# Nanobody substitutions at an aromatic and charged site on a DinB family protein

A binder at this site must cover aromatic side chains on helices and loops while accommodating the acidic and basic groups among them. The target is a DinB family protein from Flavobacteriaceae, and the binder is a nanobody (VHH). All structures, and the effect of every substitution, are inferred from computational predictions rather than measured.

Target sequence: MNVDVIKKQIAIHLDGGKAFMPIQNLITEIPYDKLGIRPHNLPYSIYELFYHIIFAQKDILDYSNSKAYSAANWPKDYWPEKQKPNNEEEWEDLKAQFFRDKESLKTFFTSEENALDDVVLNSTEHTIIRQVLLVIEHNAYHTGQLLLLCRLLEIHDN

Starting nanobody: AVQLQASGGGFVQPGGSLRLSCAASGFTVSDAVMGWFRQAPGKEREFVSAIPGFSGGTYYADSVKGRFTISRDNSKNTVYLQMNSLRAEDTATYYCAANLDIFSKDGEFDYWGQGTQVTVSS

This is the structural model for those sequences.
């Protein structure tokens, strides 16, 4: 199979939306005042879950390619200390960060300098392809949870 | 099937050292968070140490910091707990545990080994 076709497909799947609701469409629908609600005793709000998605994908990228990588405190640092953003500016900044970090992921994972079976910088066994599949899987997993939260909060019907 | 086999316990004098091993099968330790817990008779099980496979971080309960070191040998799919400067209050059954849902908020460990006894007595 042609590596260029695979890397093109990886970029497409990092964007999402090929059979599932794209996360970018969900996050643009959400009223600010709903971001901190944890419906039905669920252990997270929309804000907490979206923060987690951003943190995890950035951590996966930095683990893969950063010489300055420093381990976060698991599980505490992977989740925010607060239940909602402080203000609308913070929320807009998080959304902007999500998109910037996604472009960084695509650039790294599709670079001609990176073979998909190369072991990543900060590992002794995790390959680039393992890392990209982990990001895709994790984002899809949590986008499903975001959609469910939106439905429970009557933000998204269907 | 996921299995965790803890070993290396025994009797030791105060101030002594022991090294526990946890051999894993059915999953790869570098894809999981591996942990050590302990339980003395009549007490609740308590956290001792953890090592995520996806980062270089290590975590310790305050009561063991500076005395215990967790480590991992990926080639043997094994996690170790080096216990130095042992005290009577370290006497317990030590359990190896694994969390395979590494991004979960609760950090709960889903799989547990049988345990190995550590007795610190003069």
């Amino acid at each position: 199979m042609n590596v260029d076709v695979i890397k093109k497909q990886i970029a497409i799947h990092l964007d999402g939306g090929k059979a599932f609701m794209p996360i970018q469409n969900l996050i643009t629908e959400i009223p600010y005042d709903k971001l901190g609600i944890r419906p039905h005793n669920l252990p997270y709000s929309i804000y907490e879950l979206f923060y987690h998605i951003i943190f995890a994908q950035k951590d996966i990228l930095d683990y893969s390619n950063s010489k300055a990588y420093s381990a976060a405190n698991w599980p505490k640092d992977y989740w925010p200390e607060k239940q909602k953003p402080n203000n609308e500016e913070e929320w807009e900044d998080l959304k902007a960060q999500f998109f910037r970090d996604k472009e960084s992921l695509k650039t790294f994972f599709t670079s001609e300098e990176n073979a998909l079976d190369d072991v990543v910088l900060n590992s002794t066994e995790h390959t680039i392809i393992r890392q990209v599949l982990l990001v895709i899987e994790h984002n899809a997993y949590h986008t499903g949870q975001l959609l469910l939260l939106c439905r429970l909060l009557e933000i998204h019907d269907n | 099937a996921v299995q965790l086999q803890a070993s290396g316990g025994g009797f030791v004098q105060p101030g002594g050292s022991l090294r526990l091993s946890c051999a894993a099968s059915g999953f790869t330790v570098s894809d999981a968070v591996m942990g050590w817990f302990r339980q003395a008779p009549g007490k609740e099980r308590e956290f001792v140490s953890a090592i995520p496979g996806f980062s270089g971080g290590t975590y310790y309960a305050d009561s063991v910091k500076g005395r215990f070191t967790i480590s991992r040998d990926n080639s043997k799919n094994t996690v170790y707990l080096q216990m130095n400067s042992l005290r009577a209050e370290d006497t317990a059954t030590y359990y190896c545990a694994a969390n395979l849902d590494i991004f979960s908020k609760d950090g709960e460990f889903d799989y547990w080994g049988q345990g190995t006894q550590v007795t610190v007595s003069s």

Numbering is sequential along each chain and follows no antibody scheme. Each mutant is made from, and compared with, the best design so far, called the template.

## CDR2 and CDR3 around the target's tryptophans

Changing Phe54 to Asn and Tyr59 to His, both in CDR2, leaves computed binding about the same. Phe54 lies against target Trp74 and Tyr78, while Tyr59 touches target Asn73 and Trp74 and hydrogen-bonds to the backbone of that loop. Their smaller replacements only graze the target. New packing of binder Pro52 against Trp74 may compensate, and the starting design remains the template.

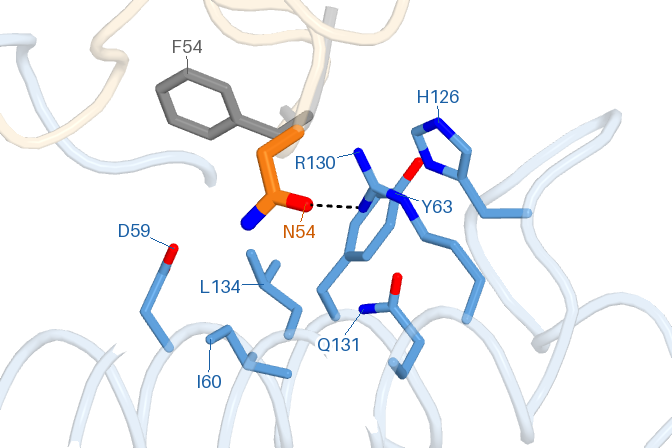
Phe54 to Asn is shown near target Asp59, Tyr63 and Arg130, with the old side chain gray, the new one orange and target residues blue. Each close-up shows one of several predicted models, with close polar atoms joined by dashes; the description keeps to bonds found in a majority of the models.

Lys105 to Pro, in CDR3, is predicted to impair binding. Although close to the like charge of target Arg38, the lysine forms a salt bridge with target Glu48, hydrogen-bonds to the Pro43 backbone and rests on Trp79. Proline lacks the charged amine and restricts the backbone, either of which could explain why the mutant has no reliable placement.

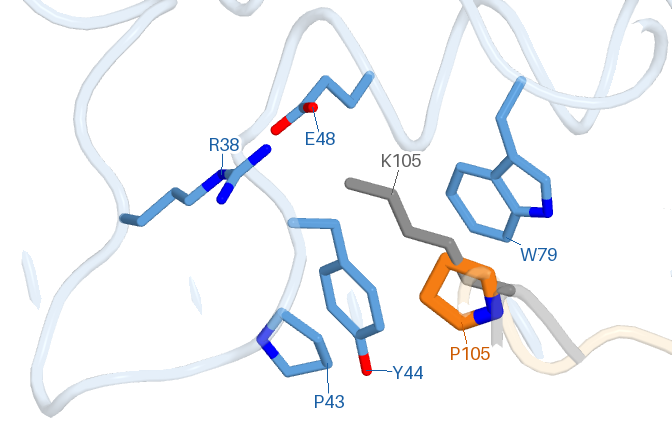
Lys105 to Pro is shown with target Arg38, Pro43, Glu48 and Trp79.

Ser55 to Tyr in CDR2, combined with Lys105 to Pro, is strongly disfavored by the calculation. In the template, Ser55 sits against target Tyr69 and Lys105 pairs with target Glu48, but neither replacement can be located with confidence. The drop exceeds that for proline alone, suggesting that tyrosine adds a cost.

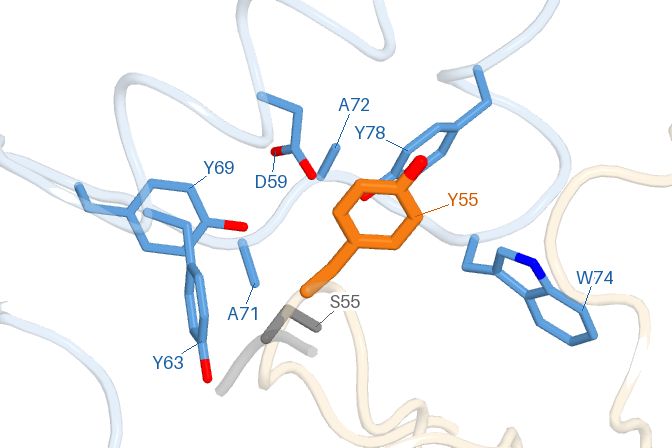
Ser55 to Tyr is overlaid on the template's pose near target Tyr63, Tyr69 and Tyr78.

With Phe54 to Trp in CDR2 and Phe109 to Leu in CDR3, computed binding goes down. Both phenylalanines contact target Trp74, and the mutant's arrangement is uncertain. Enlarging one ring and removing the other may spoil the fit around the target's indole, though the effects cannot be separated.

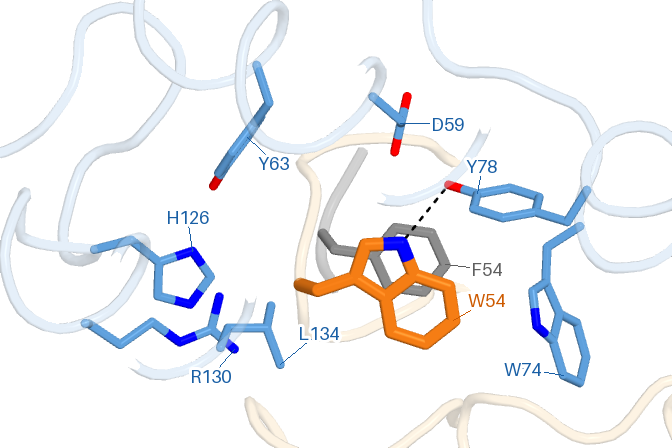
Phe54 to Trp is shown with target Tyr63, Trp74 and Tyr78.

Phe103 to Arg, in CDR3, is predicted to impair binding severely. The phenyl ring lies among target His52, Ala56, Tyr78, Leu134 and His138, with backbone hydrogen bonds linking the residue to target His52 and Trp79. The mutant finds no well-defined position, plausibly because this aromatic and aliphatic pocket does little to repay the desolvation of a charge.

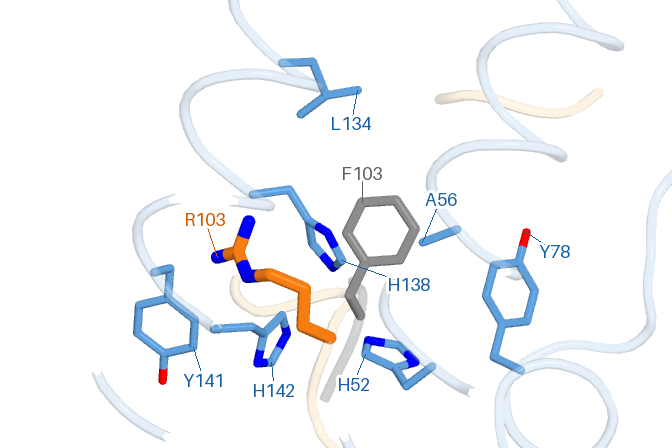
Phe103 to Arg is shown among target His52, Tyr78, Leu134 and His138.

Computed binding falls sharply on changing Lys105 to Asp. The new contacts are uncertain, but a short acid cannot reproduce the lysine's salt bridge and may be repelled by target Glu48. Nearby target Arg38 apparently offers no adequate alternative partner.

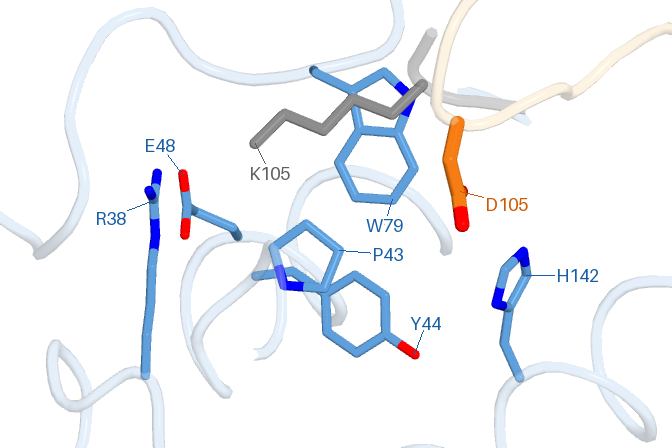
Lys105 to Asp is shown with target Arg38, Glu48 and Trp79.

Ser55 to Tyr alone is disfavored by the calculation. Serine fits beside target Tyr69, whereas the tyrosine mutant yields no dependable geometry. A phenol ring may be too large for a space already lined by the target's own rings.

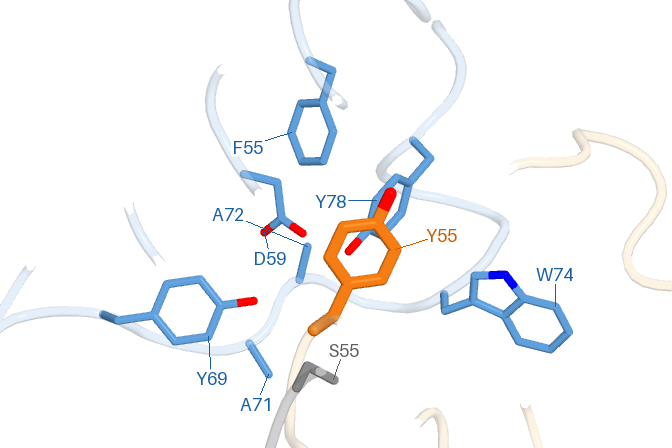
Ser55 to Tyr is laid onto the template's pose beside target Tyr69, Trp74 and Tyr78.

Pairing Ser55 to Tyr with Lys105 to Met is predicted to impair binding greatly. What becomes of the original contacts with target Tyr69 and Glu48 is unresolved. Methionine preserves a long, flexible side chain, yet the pair fares worse than Tyr55 alone, which suggests that the lysine's charged tip matters.

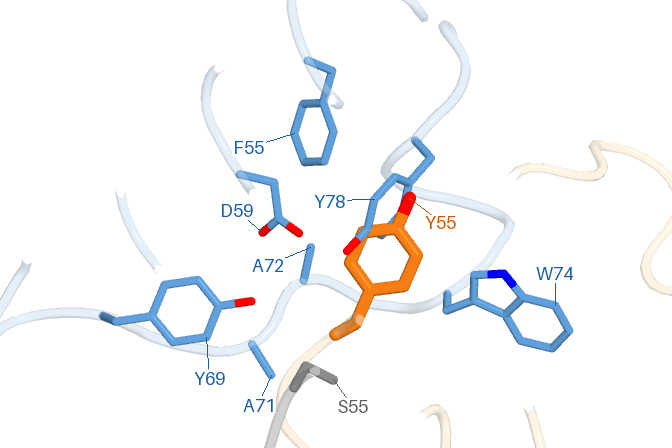
Ser55 to Tyr is superimposed on the template's pose near target Tyr69, Ala71 and Tyr78.

Pro52 to Ile, in CDR2, is predicted to improve binding. Proline only brushes target Trp74, while isoleucine packs against it. Binder Phe54 also moves from target Trp74 and Tyr78 to Asp59 and Tyr63, gaining a backbone hydrogen bond with the latter. The benefit could come from these contacts or from relieving proline's constraint on the loop. This mutant becomes the template.

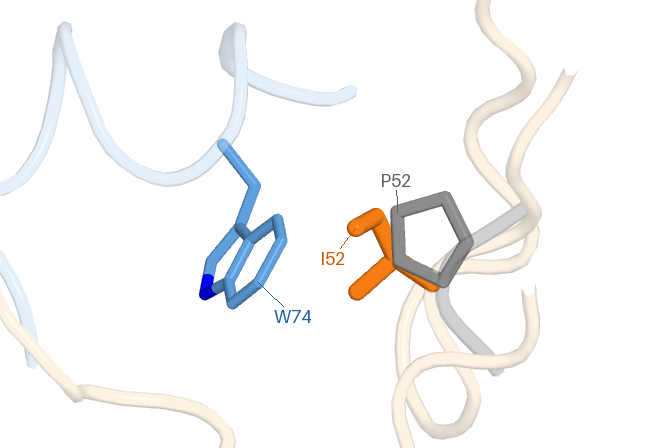
Pro52 to Ile is shown beside target Trp74.

## The charged edge and the aromatic patch

Ser30 to Asp, in CDR1, lowers computed binding. Serine hydrogen-bonds to target Glu125, whereas aspartate rests against target His126 and puts a negative charge near that glutamate. Repulsion is a likely contributor. Elsewhere, binder Phe54 loses contact with target Asp59, and binder Phe103 loses its backbone hydrogen bond to target Trp79.

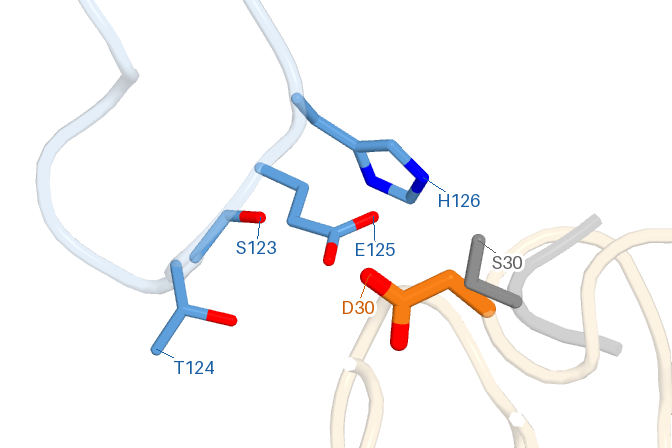
Ser30 to Asp is shown with target Thr124, Glu125 and His126.

The calculation strongly disfavors Asn99 to Phe in CDR3. The asparagine lies against target Trp74, and no trustworthy arrangement emerges for its replacement. Although phenylalanine often pairs well with an indole, there may be too little room for it here.

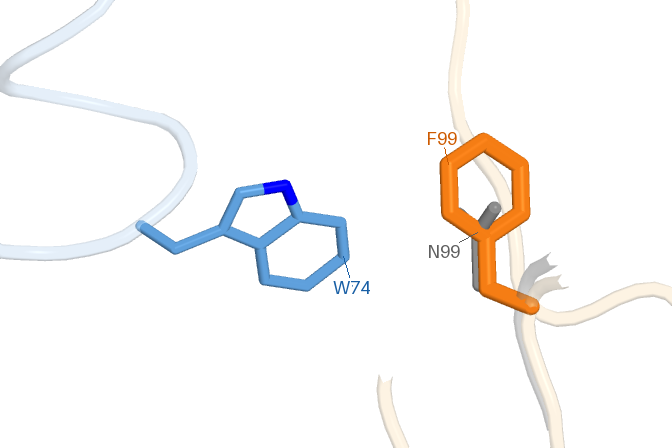
Asn99 to Phe is overlaid on the template's pose next to target Trp74.

With Ser30 to Asp and Ser55 to Asn together, computed binding goes up. Ser55 simply touches target Tyr69 and Ala71, whereas Asn55 hydrogen-bonds to target Tyr69 and Tyr78 and packs against Tyr63. Asp30 again trades a hydrogen bond to target Glu125 for proximity to its like charge. This time, however, it hydrogen-bonds to target His126 and takes over the salt bridge with target Arg130 from binder Asp31. Binder Phe54 returns to target Tyr78, giving up its Asp59 contact and its hydrogen bond to Tyr63.

Because Asp30 alone is disfavored on the same template, Asn55 appears to make the difference, perhaps because its compact amide suits the tyrosines. Whether Asp30 helps in its presence is unknown. Both substitutions are carried forward.

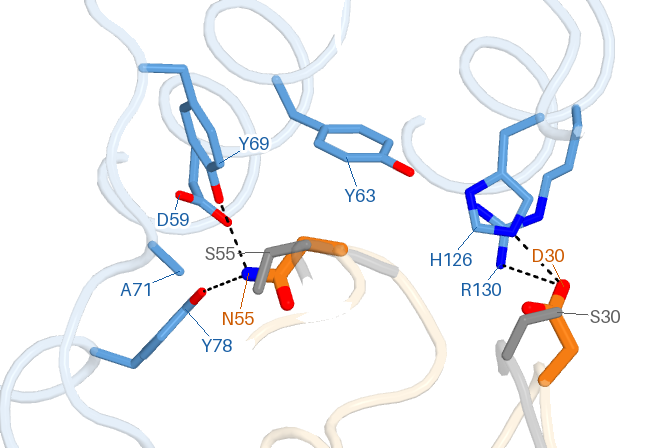
Ser55 to Asn and Ser30 to Asp are shown with target Tyr63, Tyr69, Tyr78, His126 and Arg130.

## CDR2 along the target loop from Tyr69 to Trp74

Asn55 to His, together with Asp101 to Thr in CDR3, is predicted to impair binding substantially. Asn55 bonds to target Tyr69 and Tyr78, while Asp101 scarcely reaches target Tyr141, and neither new residue is placed reliably. The bulkier imidazole may not fit where the amide does, but losing Asp101 could also alter the shape of CDR3.

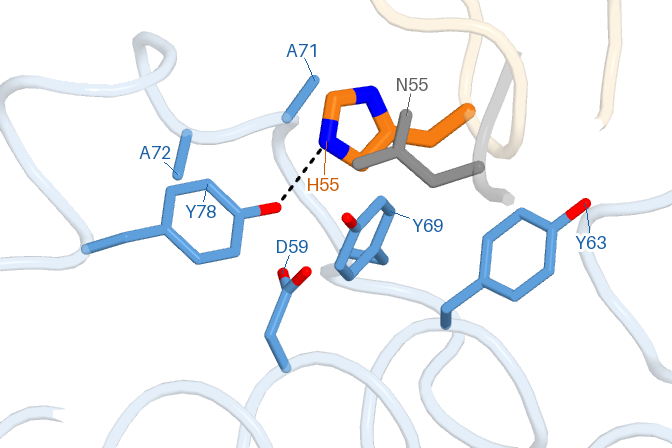
Asn55 to His is shown among target Tyr63, Tyr69 and Tyr78.

Ile52 to Ala is favored by the calculation. The isoleucine's packing against target Trp74 disappears, and alanine makes no persistent target contact, so direct contacts do not explain the gain. Since isoleucine outperforms proline and alanine outperforms isoleucine, loop conformation may matter more here than buried surface. Ala52 enters the template.

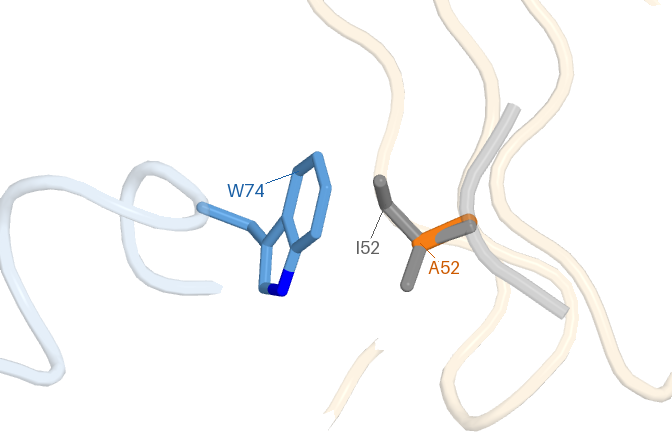
Ile52 to Ala is shown beside target Trp74.

Changing Gly57 to Arg in CDR2 sends computed binding steeply down. Glycine hardly meets target Ala71, whereas arginine lies along target Ala71, Ala72 and Asn73, hydrogen-bonding to the Ala71 backbone and to Asn73. Among other shifts, the salt bridge with target Arg130 reverts from binder Asp30 to Asp31, and binder Phe103 exchanges target Tyr141 for His52. The contacts do not readily account for so large a loss; the loop may need glycine's backbone freedom.

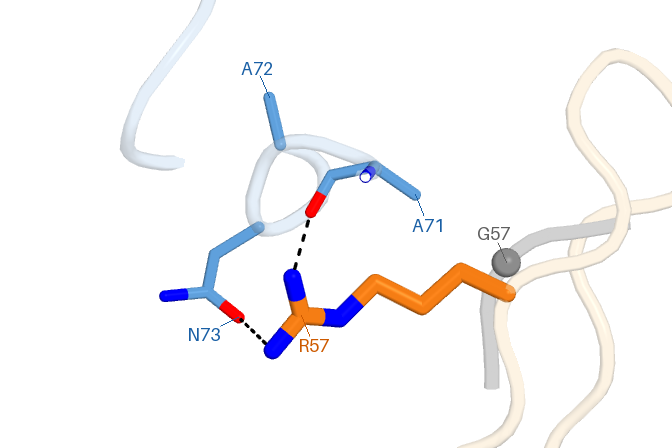
Gly57 to Arg is shown with target Ala71, Ala72 and Asn73.

## CDR3 and CDR1 near the helix bearing target Leu134

Ile102 to Phe, in CDR3, is predicted to impair binding. The backbone hydrogen bond to target Trp74 persists, and the new ring adds packing there. However, neighboring Phe103 leaves target Leu134 and Tyr141 for His52, Ala56 and Tyr78. That displacement may cost more than the added contact provides.

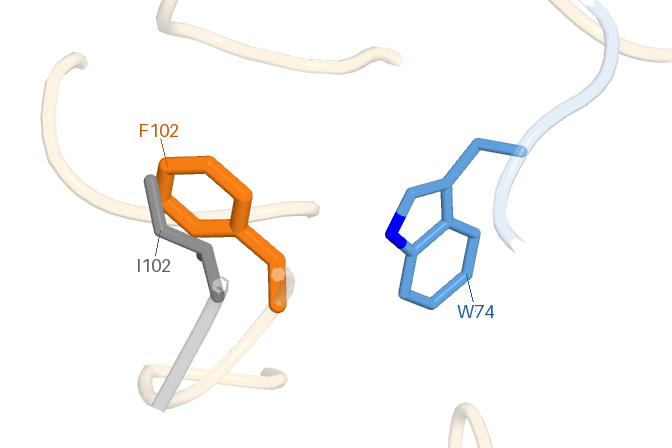
Ile102 to Phe is shown next to target Trp74.

Asp31 to Tyr, in CDR1, makes essentially no difference to computed binding. Asp31 has no lasting target contact in this template, while tyrosine lies against target Arg130 and Leu134. Binder framework residue Arg72 gains a salt bridge with target Glu125, but binder Asp30 and Asn55 lose their packing on target His126 and Tyr69, respectively. Gains and losses may cancel, and the template keeps Asp31.

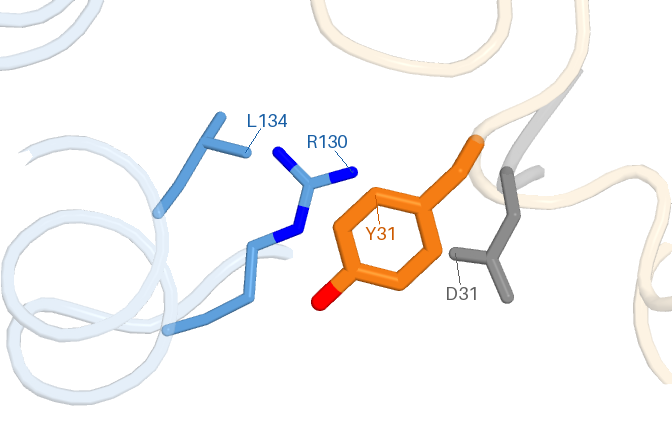
Asp31 to Tyr is shown with target Arg130 and Leu134.

## The whole interface

The best design overall carries Ser30 to Asp, Pro52 to Ala and Ser55 to Asn. Its interface is modelled with confidence, and its predicted binding is much better than that of the starting nanobody.

Final nanobody: AVQLQASGGGFVQPGGSLRLSCAASGFTVDDAVMGWFRQAPGKEREFVSAIAGFNGGTYYADSVKGRFTISRDNSKNTVYLQMNSLRAEDTATYYCAANLDIFSKDGEFDYWGQGTQVTVSS

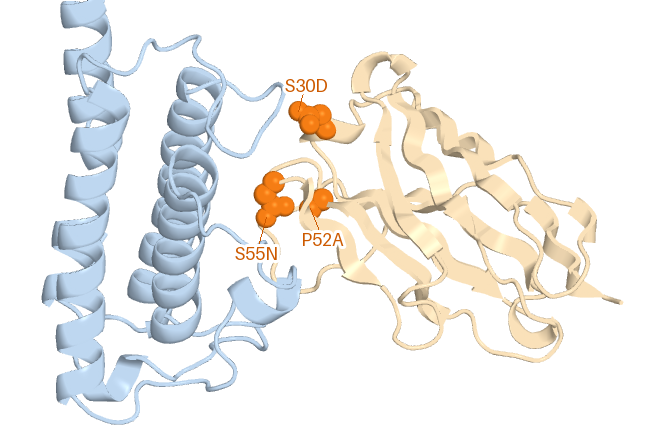
The final complex is shown with the target pale blue, the binder pale orange and the side chains that differ from the start as orange spheres.

The predictions favor a binder whose CDR3 offers an aromatic Phe103 to target Leu134, His138 and Tyr141, and a long, positive Lys105 to target Glu48. Around target Trp74, they support packing by binder Val33, Phe54, Tyr59 and a compact Asn99, plus a backbone hydrogen bond from Ile102, although positions 54 and 59 tolerate a joint change to smaller polar residues.

In CDR2, the calculation prefers a small alanine at 52, glycine at 57 and an amide at 55 that hydrogen-bonds to the target's tyrosines. An acid at binder position 30 is favored only in combination with Asn55, where it reaches target Arg130. The predictions argue against arginine at 103, loss of the positive charge at 105, and bulky side chains at 55, 57, 99 or 102, even where these add contacts.